Interviewer: A tyrosine on a helix of the target, bacterial phosphoribosylglycinamide formyltransferase, joins two phenylalanines in a hydrophobic patch beside an exposed strand. An 82-residue minibinder is modelled against that site.

The target sequence: MTAKEYVKILLAKEGITLKELARIASENSSKKFTLDGLSHKMRLGTLRFEDFELFAKILGYEIDLKKVSDE

The starting binder: MEVSVLRGDDGEPFVYFTVPGEPSPATKKKIRRELRELLEEAGVPVDYLALLAFKPEKNTYIVIIEVDEEELEKILKKLKKQ

Predicted structure:
């Protein structure tokens, strides 16, 4: 499982494109993101979970990853 | 609770739920309990990882689990019964 599916869900919920995500992330972090770079990582399945976490945080989400059974 | 499905490149389903809720540990715990109960009642394992994404400005949680096709069918059948 790659982070690509989480990013797709995030884009759908925010109603934004991958290009818009790249712009927003570049404006709100010390890293530069381009549409081409993100698109490449999504096609190759090389997008890391940390990248998803950064995008979600920039868009105002708090992320928690737990087993369904955990308390 | 709104349910949607997204499929990855290898066809594996991701089920995600949109759940209104306050920004509190108690609400997160309640949502996880409700998800666990749904999965148990549908006959789906409860040891899967669930991602909770919370947006405070909207008082809304997005809860994401990756399942297989049989589990997806069981979940959707259970929800449709409601």
């Amino acid at each position: 499982m790659t982070a690509k599916e989480y990013v797709k869900i995030l884009l759908a919920k925010e109603g934004i494109t991958l290009k818009e995500l790249a712009r927003i992330a570049s404006e709100n972090s010390s890293k530069k993101f381009t549409l081409d770079g993100l698109s490449h990582k999504m096609r190759l399945g090389t997008l890391r979970f940390e990248d998803f976490e950064l995008f979600a945080k920039i868009l105002g989400y708090e992320i928690d990853l737990k087993k369904v059974s955990d308390e | 609770m709104e349910v949607s499905v997204l499929r990855g490149d290898d066809g594996e389903p991701f089920v995600y739920f949109t759940v209104p809720g306050e920004p509190s540990p108690a609400t997160k715990k309640k949502i996880r309990r409700e998800l666990r109960e749904l999965l148990e009642e549908a006959g789906v394992p409860v040891d899967y990882l669930a991602l909770l994404a919370f947006k405070p400005e909207k008082n809304t949680y997005i809860v994401i689990i990756e399942v297989d096709e049989e589990e997806l069918e069981k979940i959707l059948k259970k929800l449709k019964k409601q």

How do they meet?

Designer: The binder's third strand pairs with the target's strand around E62 to K66, its sheet covers the helix bearing target Y6, and its first helix lies against target V68. All structures and binding outcomes here are computed predictions, with nothing measured. Each round mutates the parent, meaning the best binder so far.

Interviewer: The first round changes A to V at position 50 and L to V at position 51. The alanine pairs with target K66 through the backbone, and the leucine contacts target Y6, F49, F52, I63 and L65. What happens?

Designer: A predicted gain, so both carry forward. Binder V50 adds contact with target V68, while V51 retains the three aromatics. Valine's preference for strands may help at either position.

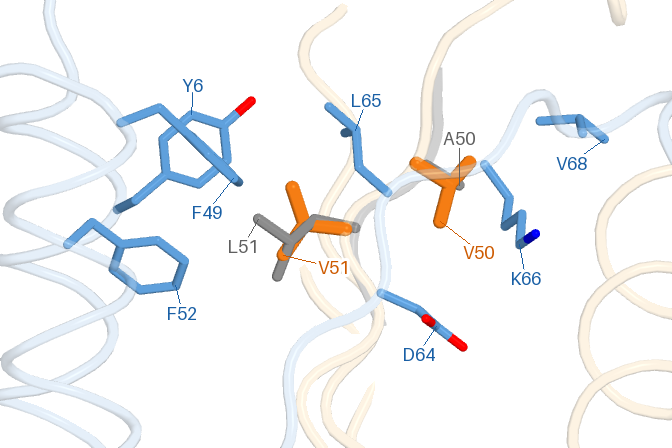
Binder L to V at 51 and A to V at 50 with target Y6, F49, F52 and V68; old side chains are gray, new ones orange and target residues blue. Only one of the repeated predictions is pictured each time, with dashes for its possible hydrogen bonds; the text goes by what most predictions agree on, which may be fewer bonds.

Interviewer: Next come F to V at position 14, L to E at position 39 and A to E at position 53. In order, the originals touch target E5 and Y6, V68, and Y61.

Designer: The predicted loss is large, and the parent stays. No reliable complex emerges. Charges at two hydrophobic contacts are a plausible cause.

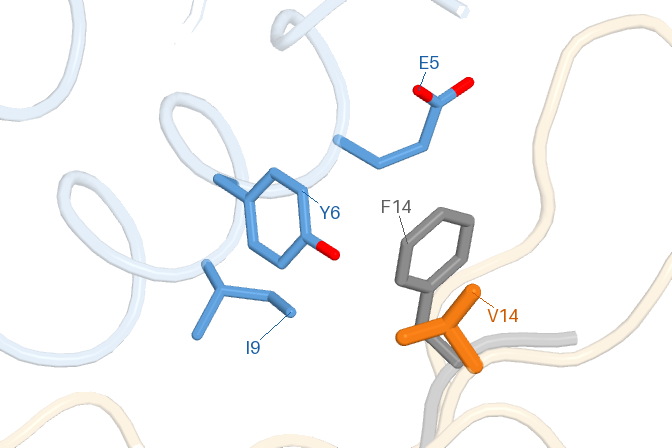
Binder F to V at 14, overlaid on the parent's pose, near target E5, Y6 and I9.

Interviewer: What about P to E at position 25, which lacks a steady contact, and L to I at position 52, whose backbone pairs with target D64?

Designer: Predicted binding holds level, and neither is kept. Binder I52 preserves the pairing, while E25 approaches the like charge of target D64 without evident net cost.

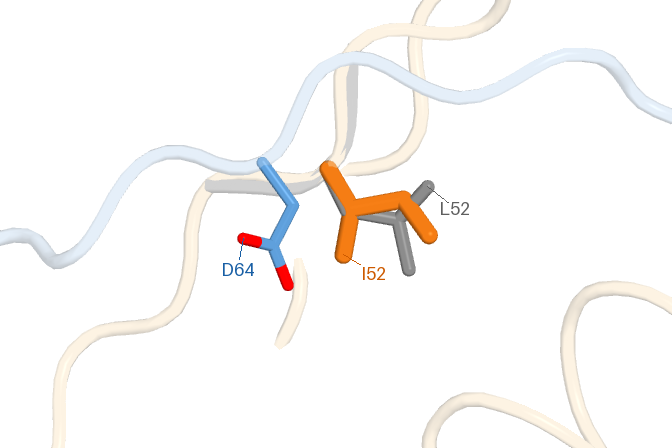
Binder L to I at 52 beside target D64.

Interviewer: Then R to M at position 32 and V to L at position 46? The arginine touches target K66 and bonds to the D70 backbone; the valine pairs with target S69.

Designer: Together they bring a predicted gain and join the parent. Binder M32 lies against target K66, V68 and E71, and binder L46 also reaches V68, though V50 loses that contact. Binder R36 now bonds to the target's E71 backbone. A better fit along the target's tail may explain it, but neither mutation is isolated.

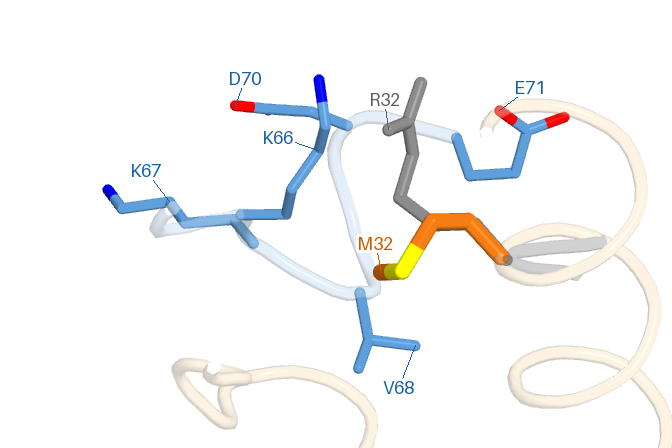
Binder R to M at 32 among target K66, V68, D70 and E71.

Interviewer: Now K to R at position 29, which grazes target E71, and L to K at position 52, paired with target D64.

Designer: That pair is dropped after a large predicted loss. The binder has no dependable placement. Lysine at 52 may support the pairing strand less well than leucine or isoleucine, or repel target K66.

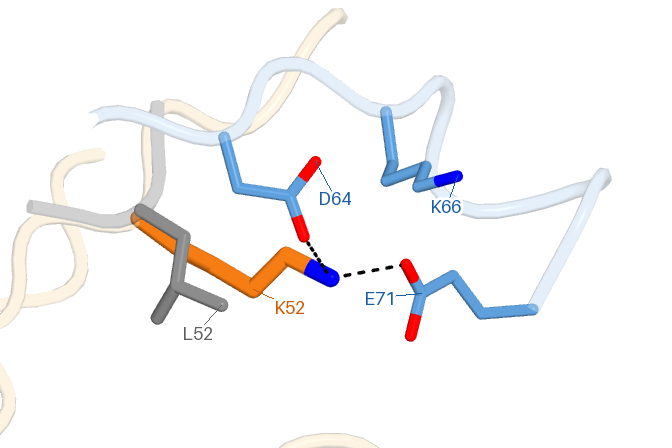
Binder L to K at 52 with target D64, K66 and E71.

Interviewer: Take L to Y at position 6, L to Y at position 39 and P to E at position 56. The first leucine touches target E5, K8 and I9, the second target V68, and the proline brushes target G60 and E62.

Designer: A predicted loss leaves the parent in place. Both tyrosines keep the old contacts, binder Y6 adds a hydrogen bond to target E5, and binder E56 skims target G60. The contacts don't explain the decline.

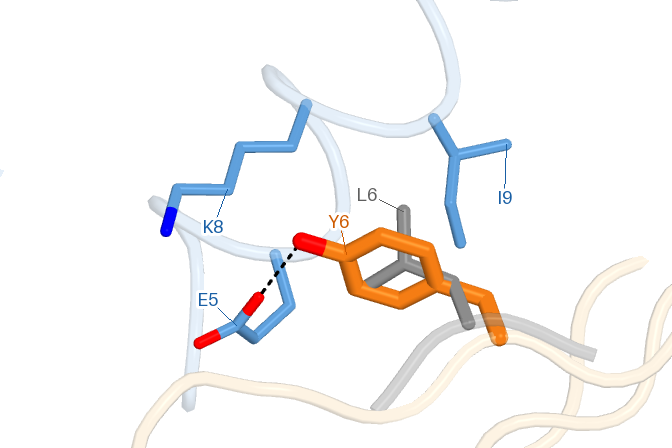
Binder L to Y at 6 against target E5, K8 and I9.

Interviewer: How about F to D at position 14, L to M at position 46 and V to E at position 50? The originals meet target E5 and Y6, V68 and S69, and K66, respectively.

Designer: They give a heavy predicted loss and are discarded. The complex becomes uncertain. Aspartate beside target E5 could be repelled, and both acids may weaken the binder's sheet.

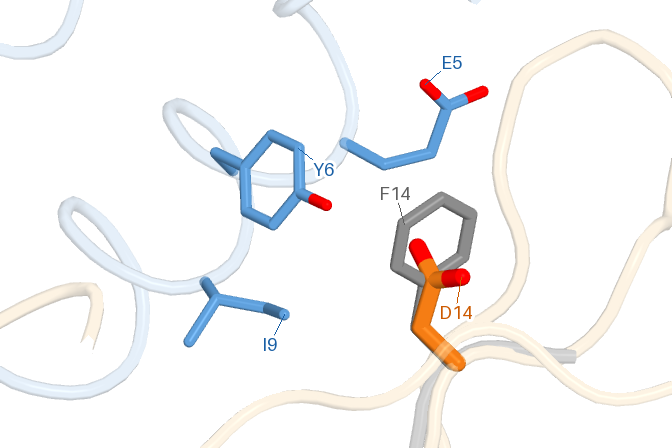
Binder F to D at 14, overlaid on the parent's pose, near target E5, Y6 and I9.

Interviewer: L to Y at position 6 returns, facing target E5, K8 and I9, with V to H at position 51, facing target Y6, F49 and F52.

Designer: The parent stands, as the predicted loss is large. No trustworthy arrangement appears. Polar histidine probably suits the aromatic patch poorly, although the tyrosine has now featured in two losses.

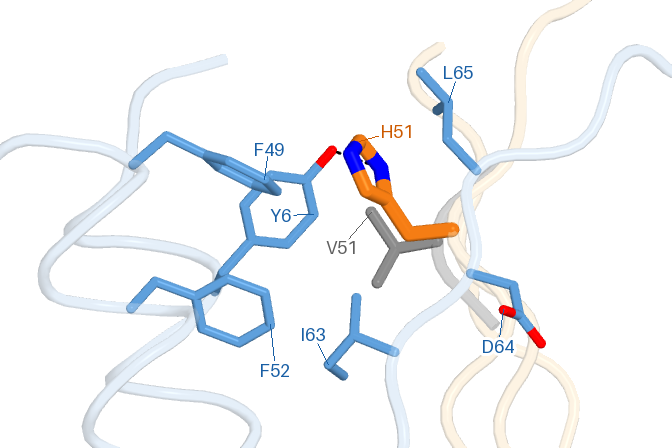
Binder V to H at 51 facing target Y6, F49 and F52.

Interviewer: And K to H at position 29 with R to K at position 33? Both originals only just reach target E71.

Designer: The prediction is essentially unchanged, so neither is adopted. Binder H29 hydrogen-bonds to target E71, and binder K33 remains marginal. An exposed bond to a chain end is probably worth little.

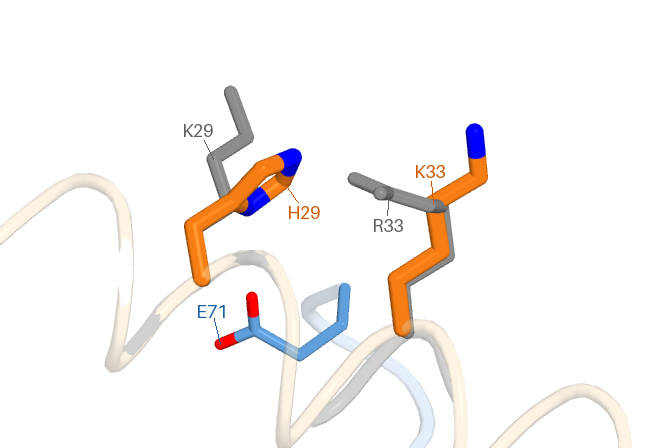
Binder K to H at 29 and R to K at 33 near target E71.

Interviewer: Next are E to A at position 12, F to S at position 54 and I to V at position 62. The glutamate has no regular partner, the phenylalanine's backbone pairs with target E62, and the isoleucine touches target K13 and Y61.

Designer: All three enter the parent on a predicted gain. Binder A12 stays clear, S54 keeps the pairing, and V62 retains only target K13. Binder K28 gains a salt bridge to target E62, perhaps because removing the ring makes room, though the credit can't be divided.

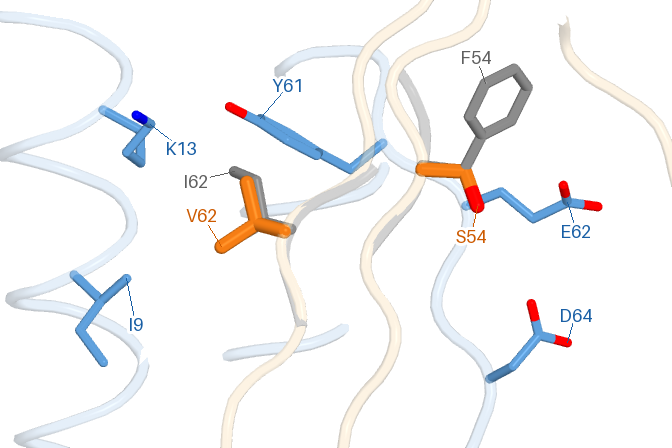
Binder F to S at 54 and I to V at 62 with target K13, Y61 and E62.

Interviewer: What follows from Y to K at position 48, whose backbone bonds to target V68, and K to S at position 81, which has no lasting contact?

Designer: Another predicted gain, and this becomes the parent. Binder K48 keeps the bond, S81 remains unengaged, and R36 switches its hydrogen bond from the target's E71 backbone to that of S69. These contacts offer no clear reason.

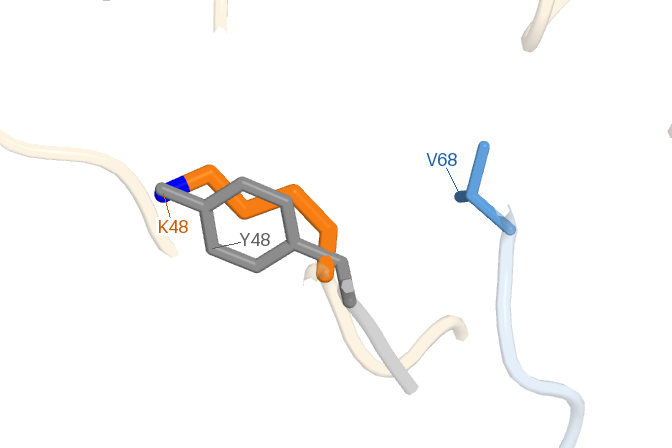
Binder Y to K at 48 beside target V68.

Interviewer: Consider P to N at position 56, lightly touching target G60, and I to H at position 64, resting on target Y6 and I9.

Designer: A steep predicted loss rules them out. With no convincing placement, I can only infer that histidine disrupts the hydrophobic contact with the target's helix, or that losing proline loosens the loop.

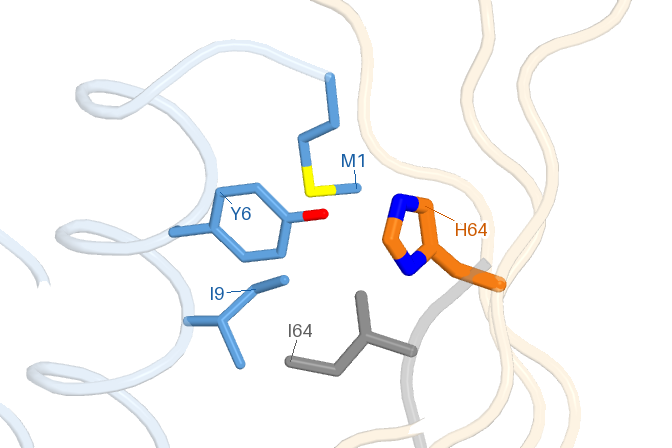
Binder I to H at 64 with target M1, Y6 and I9.

Interviewer: Then D to G at position 9 and K to Q at position 28. The aspartate forms salt bridges with target K4 and K8, the lysine with target E62 and D64.

Designer: Little changes in the prediction, and the parent is retained. Those bridges vanish, but binder D10 picks up target K4, and binder F14 and L35 gain contacts with target I9 and V68. Either these compensate or the bridges matter little, which cautions against crediting binder K28 for the earlier gain.

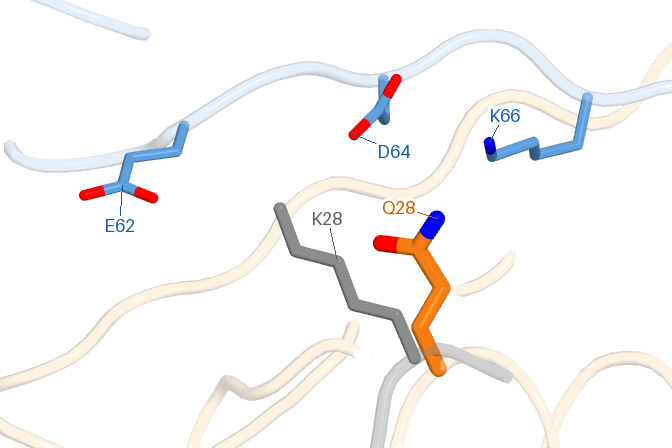
Binder K to Q at 28 near target E62, D64 and K66.

Interviewer: Now R to L at position 36, L to P at position 39 and K to N at position 55. On the target, the arginine contacts V68, S69 and E71, the leucine V68, and the lysine E14, L59 and Y61.

Designer: The result is a large predicted loss, and none is kept. The binder shifts. Its L36 still touches target V68 and E71, but P39 loses contact and N55 keeps only target Y61. Proline may distort the helix, and the lysine's lost salt bridge and hydrogen bond could add to the cost.

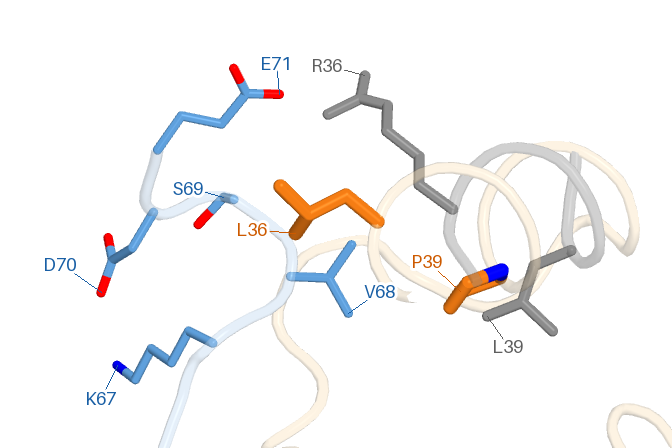
Binder R to L at 36 and L to P at 39 along target K67 to E71.

Interviewer: What of S to V at position 54, K to R at position 55 and N to R at position 59? The serine pairs with target E62, the lysine holds target E14, L59 and Y61, and the asparagine has no stable partner.

Designer: It's a predicted tie, so the parent continues. Binder V54 keeps the pairing, R59 stays clear, and R55 makes all the lysine's contacts, suggesting that either long positive side chain serves. Target E62 trades its bridge to binder K28 for contact with binder P56.

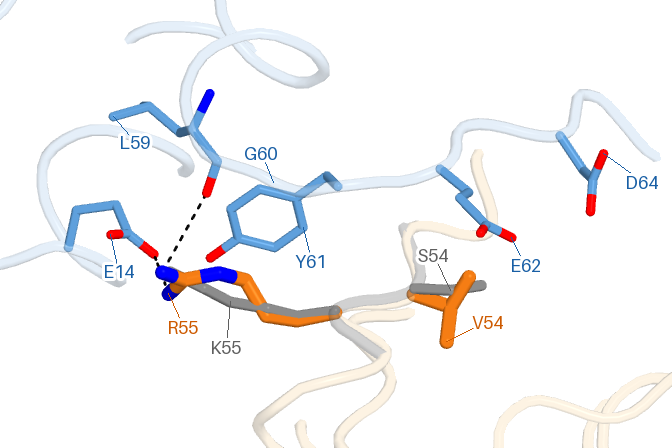
Binder K to R at 55 and S to V at 54 with target E14, L59, Y61 and E62.

Interviewer: And E to H at position 2, which grazes target K13, with L to A at position 46, which lies on target V68 and S69?

Designer: Predicted binding hardly moves, and neither carries forward. Binder H2 makes no consistent contact, while A46 loses the packing but keeps its backbone bond to target S69. The larger side chain appears dispensable.

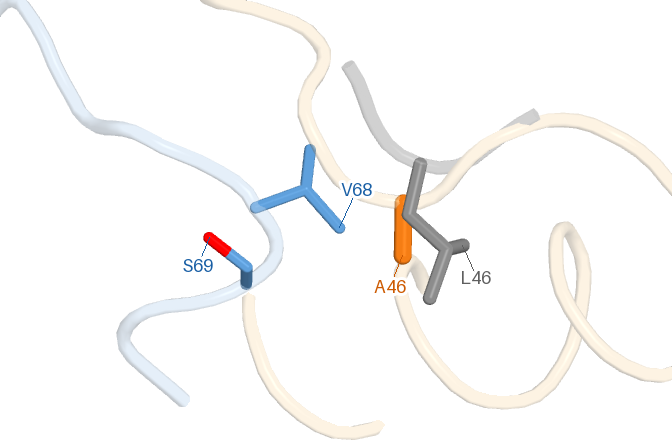
Binder L to A at 46 beside target V68 and S69.

Interviewer: How do F to V at position 14 and Y to S at position 16 fare? The phenylalanine touches target E5 and Y6, the tyrosine target I9 and K13.

Designer: About even in the prediction, leaving the parent as it is. Binder V14 meets target M1 and E5, and binder S16 scarcely reaches target I9. New contacts may compensate, from binder E2 to target K13 and binder E66 to target M1 and Y6. Tolerance of valine here points toward the glutamates in the second round's loss.

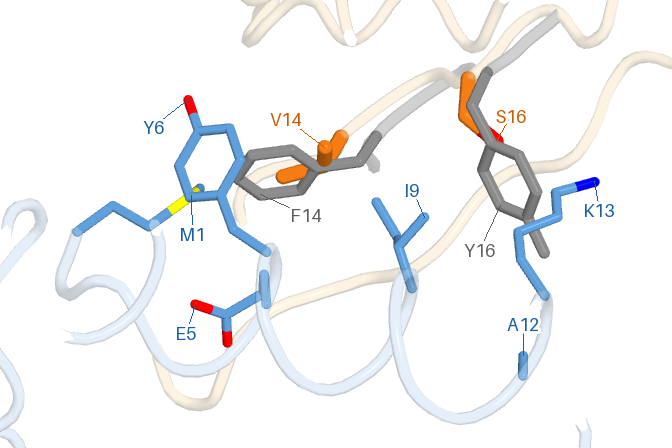
Binder F to V at 14 and Y to S at 16 with target M1, E5, Y6, I9 and K13.

Interviewer: Which design is best overall?

Designer: The parent from the eleventh round, a large predicted gain over the start with a confidently modelled interface. Its new residues are A12, M32, L46, K48, V50, V51, S54, V62 and S81.

Its sequence: MEVSVLRGDDGAPFVYFTVPGEPSPATKKKIMRELRELLEEAGVPLDKLVVLASKPEKNTYVVIIEVDEEELEKILKKLKSQ

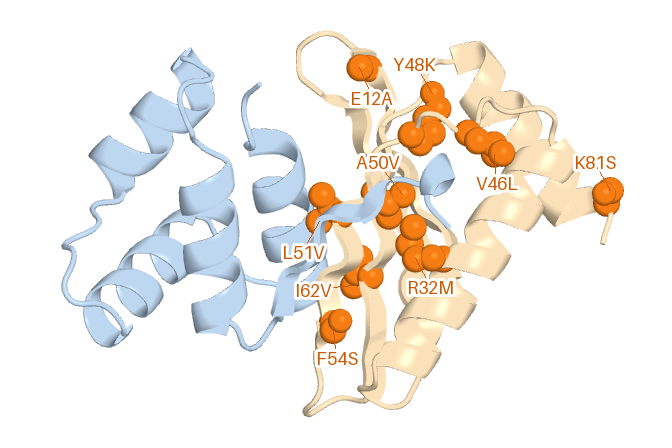
The whole final complex, with the target pale blue, the binder pale orange and side chains differing from the start as orange spheres.

Interviewer: So what does this target want from a binder?

Designer: The predictions favor backbone pairing from binder positions 46 to 54 along target E62 to S69. Side chains can vary at 46, 48 and 54, while the middle favors nonpolar ones: valine at 50, valine at 51 against target Y6, F49 and F52, and leucine or isoleucine at 52.

Around that strand, they favor binder I64 on target Y6 and I9, leucine at binder 6, binder M32 and L39 along the target's tail, and lysine or arginine at binder 55 facing target E14. The rings at binder 14 and 16 and the salt bridges from 9 and 28 look replaceable.

Because the mutations come in groups, individual blame remains an inference. Still, the predictions favor avoiding charges at binder 39, 50, 52 and 53, histidine at 51 and 64, aspartate at 14, tyrosine at 6, and proline at 39 within the helix.